# Side-chain swaps in a minibinder against a NUDIX hydrolase

The target is a NUDIX hydrolase from Actinomycetota.

Target sequence: MSRDRSPAPGTAATAPVSTCAVAVDVALLTVREGRLQLLLVHPDAGPYTSQWALPGRRVRDDESLDDTAHRALRELAGLRAPDARLEQLRTYGDPSRDPRGRVVSVAYLALTPTVESVVDGGPLADGRAAFFDVGALAGGGGPPLAYDHDRIVPDAIERARSKLEYTALATAFVAEPFTLGELRRVYEAVWGVDLDAANFRRKVVSARDFVVEVEGTAAPGPEGGRPAKRYRRGRASRLHPAMLRP

Starting binder sequence: MTEEEKKELEEELDKAAVEYSKDLLRIIDDPSIDYENKLKDFKKILKGLEKVYKEAEKSGVFEKENMKGLKWAIGLAKEAIEKAKKKIKEQQ

This is the structural model for those sequences.
């Protein structure tokens, strides 16, 4: 007498444990021509003429995640970002995000004032890579994005904007000594808004240890008139109070 | 048309669209090319992209996202043409 046994309630079969590749995708954001811009590349595999992607690579056995992020920028865009603070943004693990297989992406944010070409005539020069205005991307004016990068890109932009609210990172985008007008233009570029000069000045000088006035004056600010005061970065890494968006 | 022929056509159109889009972005950003030569190149690229679009539309081999990307590239080429025309007139 043989009986076929169904699993008891609550012991339903579980899905197999996943084995997956790990990839790194990099959201490199910088300020160019007074606007926040995102680096995108054409994927170098597959027939995706109409799609762009964040630069990304699969992690090799002998690489850290940070190393993979730097390699992706170099190979796909011909760039170094030597002053970039790479920050892990989020892990994206939806089972179908990569149609070619089970791939988990550890996405990085790199918000940096400087990028350096590592080759003449590289991917930016020949159109395999380009910087895209974030405002155009948000407004639906940008190219379609491969994989799940249309979910990653908004998260990266919001993180970059939030970093300027709560950290002194904006001062990395201006040369010291700087005027408050120069600093304001960084905030305007990253947030995509115009800021009132007097209100901005009040908020910056009231934030504890954010900036420190230095002796001497600079040329008049963008509004013209009297010589502008100059500043250097203070000691704060986090802003108190925060510089909240309007 | 066989499934094999459809796949070959899709790959051909895809490759052409990629090459036109790469050339468009390269030429837009190249300061060494004067606007008269840019305009000539942009018009050629636009014709190429429109030909790819019409063939993809007629054959149905492209997914909707690929058709959206072609529309985006065509729009960019048209914008580049109008900018180049303005720059040429400013030089006259």
């Amino acid at each position: 007498m043989s009986r076929d046994r169904s699993p008891a309630p609550g012991t339903a079969a579980t899905a197999p444990v996943s084995t997956c590749a790990v990839a790194v995708d990099v959201a490199l954001l910088t300020v160019r021509e007074g606007r926040l811009q995102l680096l995108l590349v054409h994927p170098d595999a597959g027939p995706y003429t109409s799609q762009w992607a964040l630069p990304g690579r699969r992690v090799r056995d002998d690489e850290s995640l940070d190393d993979t992020a730097h390699r992706a920028l170099r190979e796909l865009a011909g760039l170094r970002a030597p002053d970039a603070r790479l920050e892990q943004l989020r892990t994206y693990g939806d089972p179908s995000r990569d149609p070619r297989g089970r791939v988990v992406s550890v996405a990085y944010l790199a918000l940096t004032p400087t990028v350096e070409s590592v080759v003449d005539g590289g991917p930016l020069a020949d159109g395999r890579a380009a910087f895209f205005d974030v405002g155009a991307l948000a407004g639906g004016g940008g190219p379609p994005l491969a994989y799940d990068h249309d979910r990653i890109v908004p998260d990266a932009i919001e993180r970059a904007r939030s970093k300027l609210e709560y950290t002194a990172l904006a001062t990395a985008f201006v040369a010291e000594p700087f005027t408050l007008g120069e600093l304001r233009r960084v905030y305007e570029a990253v947030w995509g808004v115009d800021l009132d000069a007097a209100n901005f000045r009040r908020k910056v000088v009231s934030a504890r240890d954010f900036v420190v006035e230095v002796e001497g004056t600079a040329a008049p600010g963008p509004e013209g008139g009297r010589p502008a005061k100059r500043y250097r970065r203070g000691r704060a890494s986090r802003l108190h109070p925060a510089m909240l968006r309007p | 048309m066989t499934e094999e022929e459809k796949k070959e056509l899709e790959e051909e159109l895809d490759k052409a669209a990629v090459e036109y889009s790469k050339d468009l972005l390269r030429i837009i950003d190249d300061p060494s090319i004067d606007y008269e030569n840019k305009l000539k190149d942009f018009k050629k690229i636009l014709k190429g992209l429109e030909k790819v679009y019409k063939e993809a539309e007629k054959s149905g081999v492209f997914e909707k996202e690929n058709m959206k990307g072609l529309k985006w590239a065509i729009g960019l080429a048209k914008e580049a043409i109008e900018k180049a025309k303005k720059k040429i007139k400013e030089q006259q």

Nothing here was measured: all structures and effects on binding are a model's predictions.

## Variant 1: Asp14Glu

Asp14Glu, in the binder's first helix, makes the design less likely to bind, by the model. The swap keeps the negative charge and adds a carbon of reach. Neither this variant nor the start can be placed reliably on the target, so contacts cannot explain the difference.

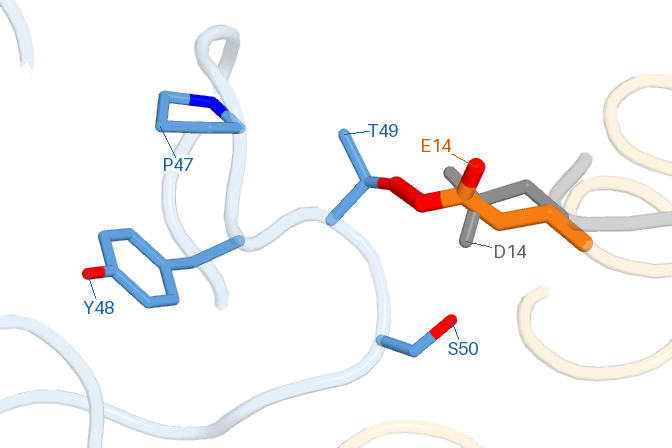
Asp14Glu, with the old side chain in gray, the new one in orange and target residues Pro47, Tyr48, Thr49 and Ser50 in blue. These views use one predicted model apiece and draw its polar contacts as dashes; the text follows the consensus of the predictions, so the two can differ.

## Variant 2: Asp14Leu/Glu65Lys

The model rates Asp14Leu/Glu65Lys less likely to bind than the start. One swap removes a charge from the first helix, and the other reverses a charge on the third. The binder's placement remains uncertain, and the two effects cannot be separated.

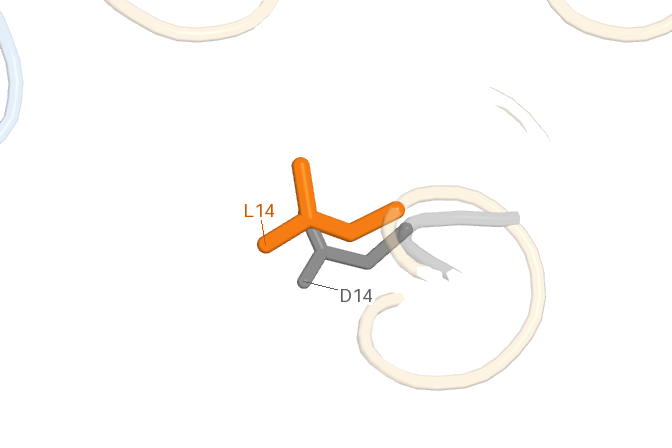
Asp14Leu, with the old binder laid onto the new pose and no target residue near enough to draw.

## Variant 3: Trp72Tyr

With Trp72Tyr, in the third helix, predicted binding becomes less likely. Tyrosine is still aromatic but offers a smaller ring surface. That may matter, though there is no dependable pose to check it against. The start remains the best design so far.

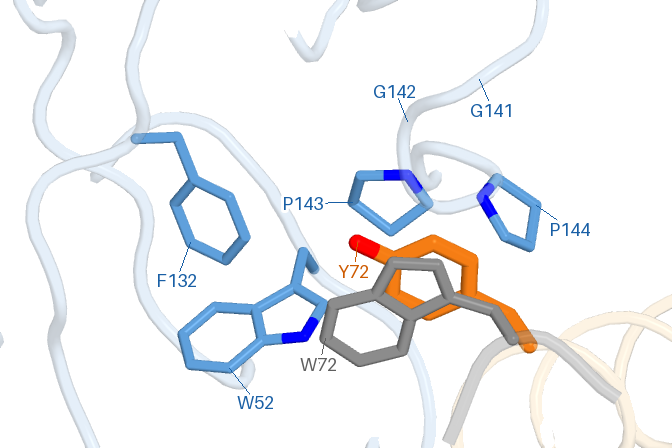
Trp72Tyr beside target residues Trp52, Phe132 and Gly141 to Pro144.

## Variant 4: Val18Tyr

Val18Tyr, in the first helix, gives a design the model finds more likely to bind. The binder now takes a definite position, with Tyr18 resting against the target's His42. A long aromatic side chain plausibly reaches a surface that the short valine cannot. Tyr18 is carried forward.

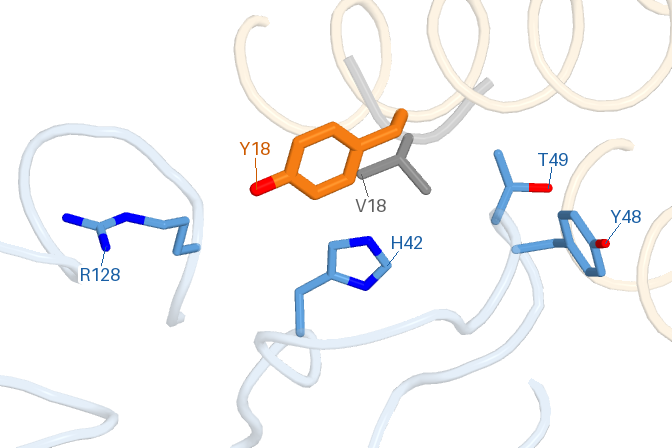
Val18Tyr with target residues His42, Tyr48, Thr49 and Arg128.

## Variant 5: Leu25Val/Glu65Lys

Adding Leu25Val/Glu65Lys makes binding far more likely, according to the model. On the first helix, Leu25 lies against the target's Trp52 and Ala130; the smaller valine keeps Trp52 and meets Gly127 instead. On the third helix, Glu65 only grazes the target's Ser50 and Pro144, whereas lysine lies along Gln51 and Pro144 and hydrogen-bonds to the backbone of Leu145 and Tyr147.

Lysine can donate hydrogen bonds to backbone carbonyls, which a charged glutamate cannot. That is an attractive explanation, but this variant cannot divide the credit between its swaps. Both join the best design so far.

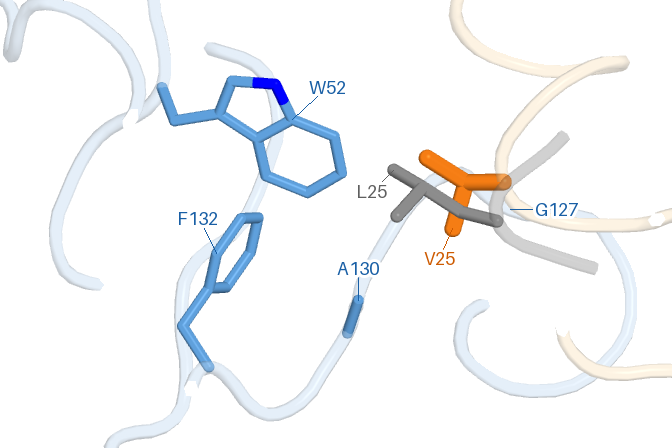
Leu25Val among target residues Trp52, Gly127, Ala130 and Phe132.

## Variant 6: Arg26Lys

Arg26Lys, in the first helix, leaves the design far less likely to bind in the prediction. Either side chain sits against the target's Asp126, but the binder as a whole shifts. Its Lys15 and Tyr18 pick up the target's Ser50, and Tyr18 hydrogen-bonds to His42. Meanwhile binder Lys22 loses target Arg128, and binder Lys65 loses its packing against Gln51 and Pro144. The cost may come from this rearrangement more than from the local chemistry. Arg26 stays.

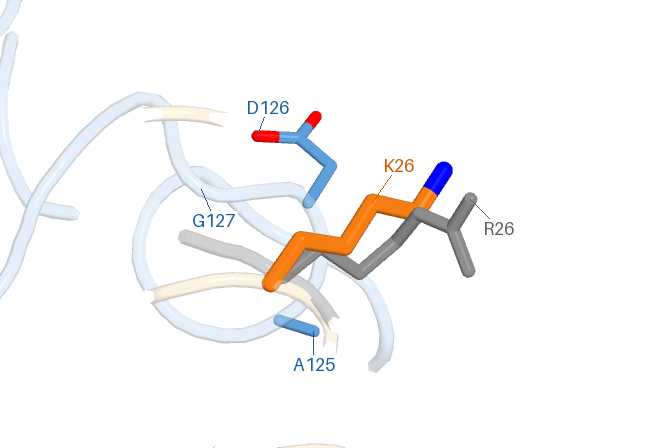
Arg26Lys next to target residues Ala125, Asp126 and Gly127.

## Variant 7: Ala17Arg

By the model, the first-helix swap Ala17Arg makes the design far less likely to bind. Alanine only brushes the target's Ser50, while arginine hydrogen-bonds to both its backbone and its side chain. The binder's Asp14 and Tyr18 also engage that serine, but Lys22 comes off the target's Arg128.

Added hydrogen bonds need not add up to a better interface. Drawing the helix toward Ser50 may compromise its fit farther along, though the contacts do not clearly explain so large a drop. Ala17 is kept.

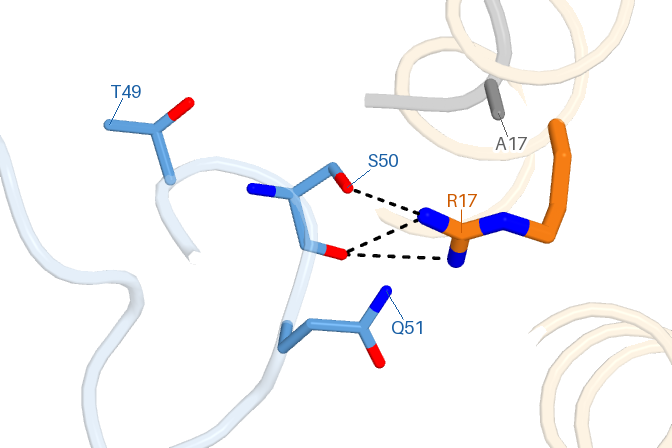
Ala17Arg with target residues Thr49, Ser50 and Gln51.

## Variant 8: Phe62Met

Phe62Met, in the binder loop before the third helix, raises the predicted likelihood of binding. Neither side chain keeps a consistent contact with the target. The changes appear elsewhere: binder Tyr18 now reaches target Asp44, and binder Asn66 gains a hydrogen bond to the backbone of target Ser50. The effect is presumably indirect, with flexible methionine letting the helices settle in a way the rigid ring does not. This becomes the best design so far.

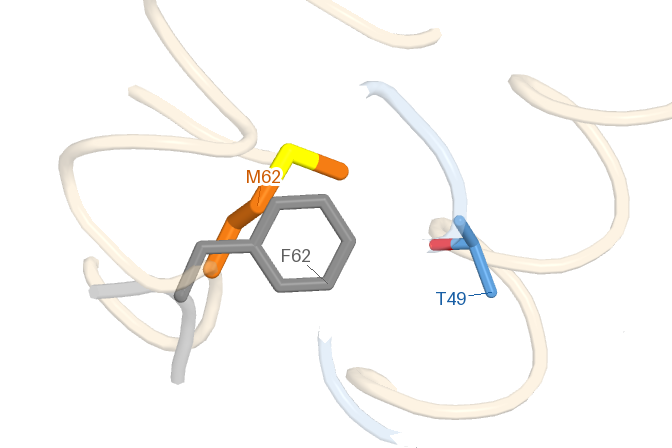
Phe62Met with target residue Thr49.

## Variant 9: Asp14Leu

Asp14Leu alone yields a variant that is far less likely to bind, by the model. Aspartate sits against the target's Thr49, whereas leucine only skims Thr49 and Ser50. Binder Tyr18 also loses target Asp44, and binder Asn66 loses its packing and backbone hydrogen bond with Ser50. A branched hydrocarbon seems a poor match for this hydroxyl-bearing loop, and the swap is dropped.

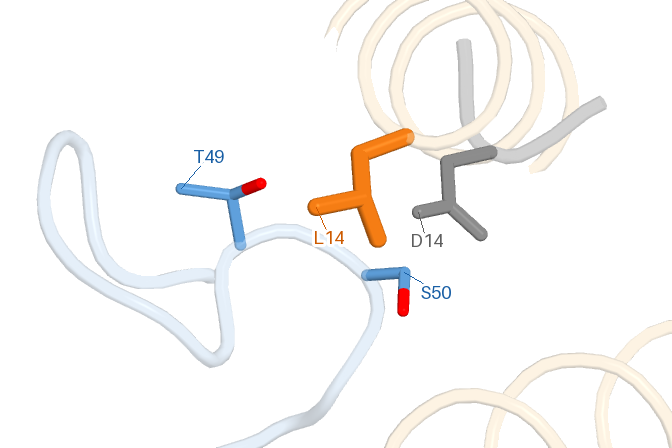
Asp14Leu beside target residues Thr49 and Ser50.

## Variant 10: Asn66His/Gly69Ala

The third-helix pair Asn66His/Gly69Ala lowers the modelled chance of binding. Asn66 hydrogen-bonds to the target's Gln51 and to the backbone of Pro47 and Ser50; histidine keeps Gln51 and Pro47 but lets go of Ser50. Ala69 leans on Gln51, where glycine has only glancing contact with Ser50 and Pro144.

Other binder residues trade partners: Asp14 and Tyr18 leave Thr49 and Asp44, respectively, for Ser50, and Lys65 gives up Pro144 while bonding to the Tyr147 backbone. The compact amide may suit this target loop better than a ring, but either swap could be responsible. Neither is kept.

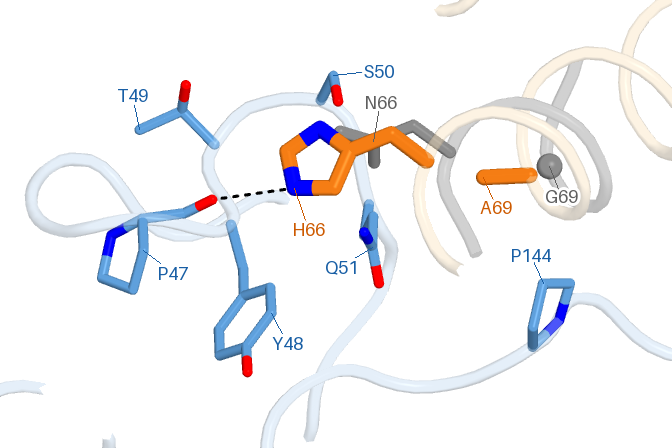
Asn66His/Gly69Ala with target residues Pro47 to Gln51 and Pro144.

## Variant 11: Tyr18His/Lys65Glu

Tyr18His/Lys65Glu is computed to be far less likely to bind than the best design so far. Tyr18 spans the target's His42, Pro43 and Asp44; histidine stays against His42 and hydrogen-bonds to the backbone of Pro43 and Thr49. Glu65 scarcely reaches target Gln51, giving up lysine's packing and its bond to the Leu145 backbone. Binder Asp14 also loses Thr49, while binder Trp72 gains Pro144. An acid facing backbone carbonyls is a likely liability, although the smaller ring at position 18 may share the blame.

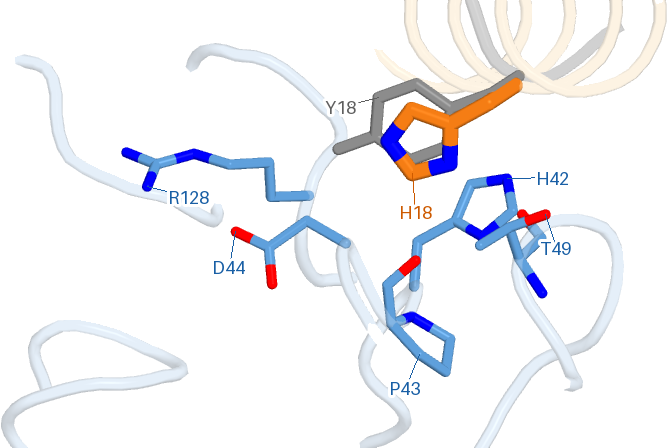
Tyr18His with target residues His42, Pro43, Asp44, Thr49 and Arg128.

## Variant 12: Tyr18Asn/Gly69Tyr

With Tyr18Asn/Gly69Tyr, the model finds binding far less likely. It can no longer place the binder with confidence. Asparagine removes the ring that covers the target's His42 to Asp44, and tyrosine at binder position 69 adds bulk close to the target's Ser50 and Pro144. Lost packing, crowding or both could be the cause.

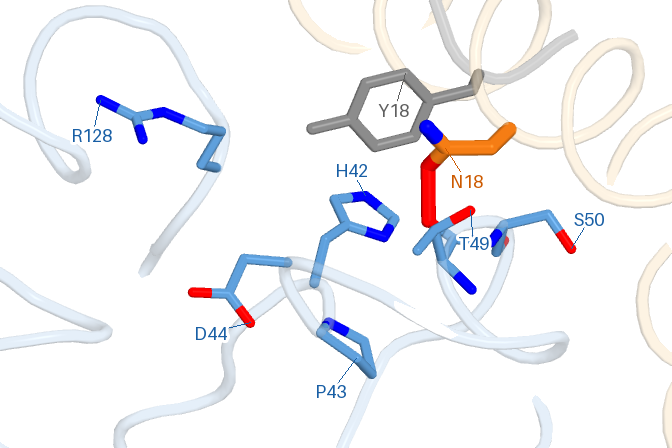
Tyr18Asn with target residues His42 to Asp44, Thr49, Ser50 and Arg128.

## Variant 13: Arg26Tyr

The Arg26Tyr variant comes out less likely to bind in the model. Tyrosine keeps the contact with the target's Asp126 and adds Ala125, but it has no positive charge to offer the aspartate. The wider contact apparently fails to make up for that, so arginine is retained.

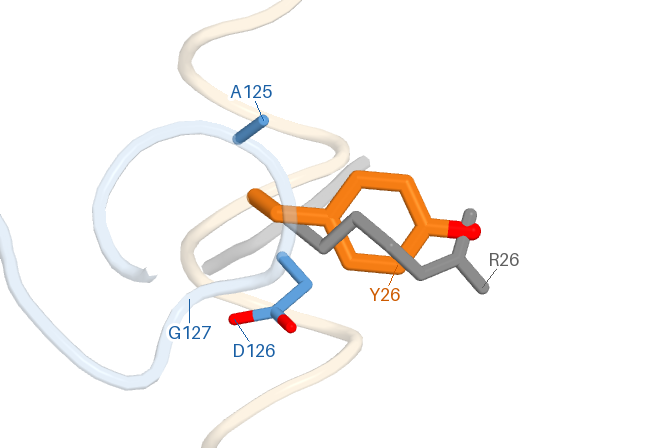
Arg26Tyr next to target residues Ala125, Asp126 and Gly127.

## Variant 14: Trp72Met

Trp72Met sharply reduces the predicted likelihood of binding. In the best design so far, Trp72 lies against the target's Phe132, Gly142 and Pro143 and hydrogen-bonds to the backbone of Gly141. With methionine, no reliable pose emerges. It is hydrophobic, but lacks both the broad flat face and the ring NH that this site appears to use.

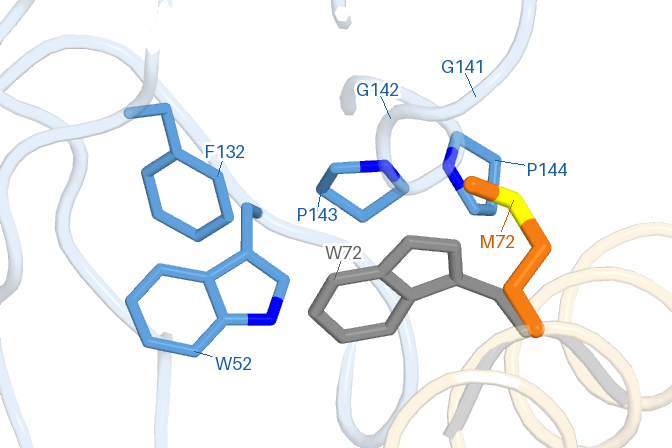
Trp72Met laid onto the earlier design's pose, with target residues Trp52, Phe132 and Gly141 to Pro144.

## Variant 15: Arg26Asp

Reversing a charge with Arg26Asp makes the design far less likely to bind, by the model. Arginine rests on the target's Asp126, while the variant has no trustworthy placement. Repulsion between two aspartates is a reasonable inference, and it fits the milder penalty for neutral tyrosine.

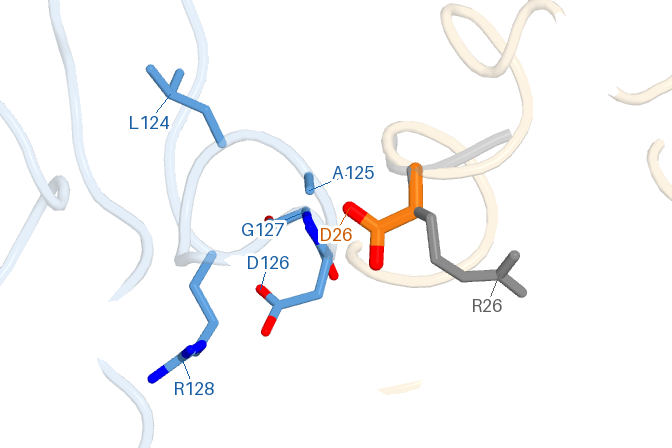
Arg26Asp laid onto the earlier design's pose, with target residues Leu124 to Arg128.

## Variant 16: Trp72Leu

The model judges Trp72Leu far less likely to bind. The binder again has no settled position, so nothing can be seen to replace tryptophan's hold on the target's Phe132 and Gly141 to Pro143. Together with methionine, and tyrosine in the starting design, this suggests that neither hydrophobicity nor a smaller aromatic ring is enough here.

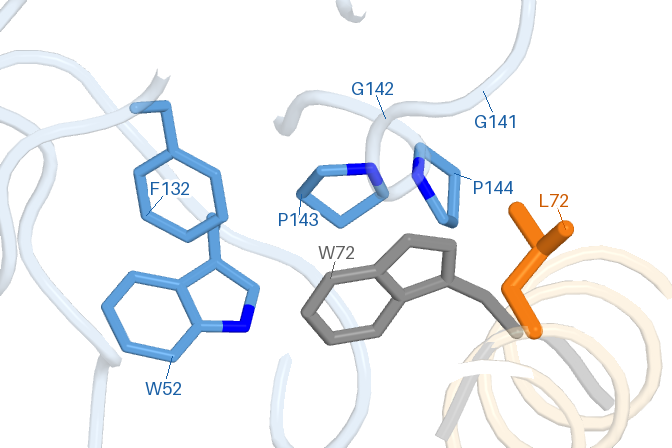
Trp72Leu laid onto the earlier design's pose, with target residues Trp52, Phe132 and Gly141 to Pro144.

## Variant 17: Arg26Lys

Arg26Lys, now made in the design carrying Met62, leaves binding about as likely as before in the model. Lysine meets the target's Asp126 just as arginine does, consistent with positive charge being the useful feature. The same swap is costly in variant 6, where the binder has Phe62 and its pose shifts, so tolerance of a conservative swap can depend on a residue elsewhere. With no clear gain, Arg26 stays.

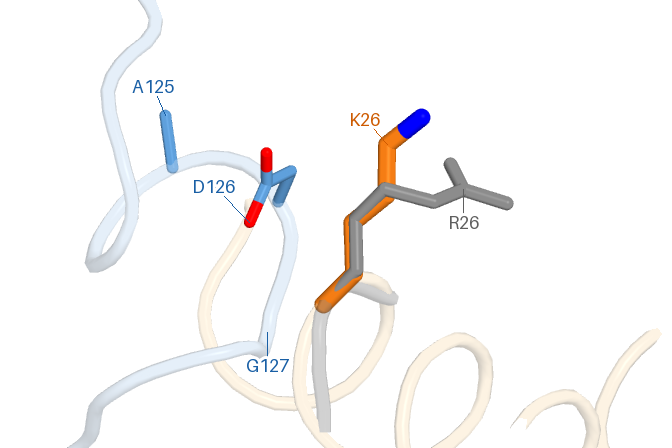
Arg26Lys with target residues Ala125, Asp126 and Gly127.

## Variant 18: Lys65Thr

After Lys65Thr, the design is predicted to be far less likely to bind. Threonine hydrogen-bonds to the target's Gln51 but does not reproduce lysine's packing on Gln51 and Pro144 or its bond to the Leu145 backbone. Binder Trp72 gains target Pro144, and binder Tyr18 loses target Asp44. This single swap shows that position 65 matters in its own right, probably because it needs a long side chain ending in a donor.

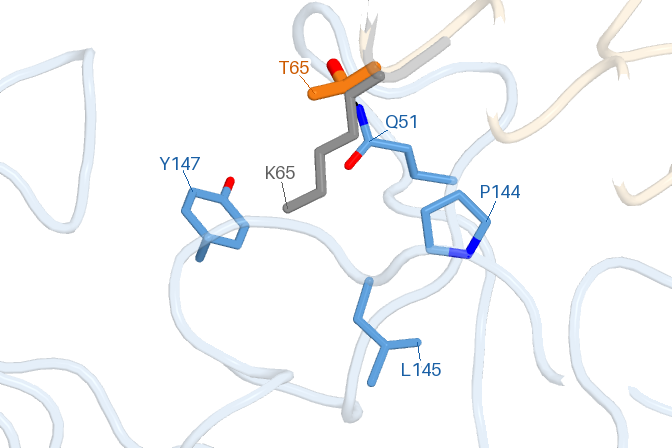
Lys65Thr with target residues Gln51, Pro144, Leu145 and Tyr147.

## The resulting design: Val18Tyr/Leu25Val/Phe62Met/Glu65Lys

The best design overall is variant 8. By the model, it is far more likely to bind than the start, and its interface is predicted with confidence.

Final binder sequence: MTEEEKKELEEELDKAAYEYSKDLVRIIDDPSIDYENKLKDFKKILKGLEKVYKEAEKSGVMEKKNMKGLKWAIGLAKEAIEKAKKKIKEQQ

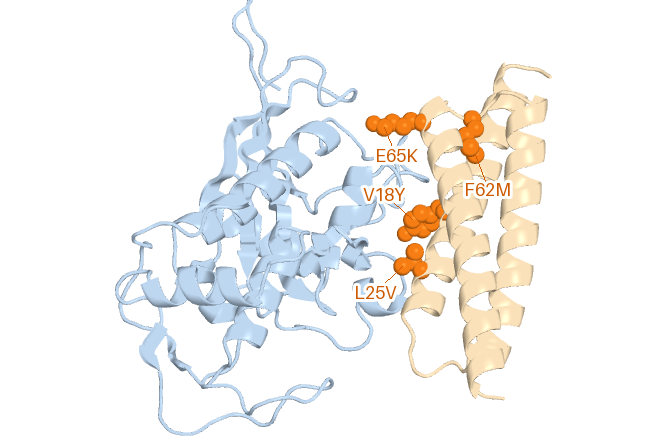
The whole final complex, with the target in pale blue, the binder in pale orange and side chains that differ from the start as orange spheres.

## What this target wants from a binder

The predictions favor two helices laid across a target surface made mostly of loops. On the binder's first helix, they favor tyrosine at 18 to cover the target's His42 to Asp44, and aspartate at 14 beside Thr49. Position 26 does best with a positive charge facing target Asp126, arginine being more dependable than lysine. Binder Lys22 lies on the target's Gly127 and Arg128, and Val25 on Trp52 and Gly127, though neither is tested alone.

On the third helix, the predictions favor side chains that both pack and hydrogen-bond to the target's backbone. Lys65 reaches Leu145, Asn66 holds Pro47 and Ser50, and Trp72 bonds to Gly141 while covering Phe132, Gly142 and Pro143. Binder Lys68 adds contact with target Pro144. In the binder's loop, methionine is preferred to phenylalanine at 62 despite having no lasting contact of its own.

The predictions argue against an acid at binder position 26, leucine at 14, arginine at 17, a short side chain at 65 and smaller replacements for Trp72. Extra contacts around the target's Ser50 are not favored when they come at the expense of those made by the binder's Lys22 or Lys65.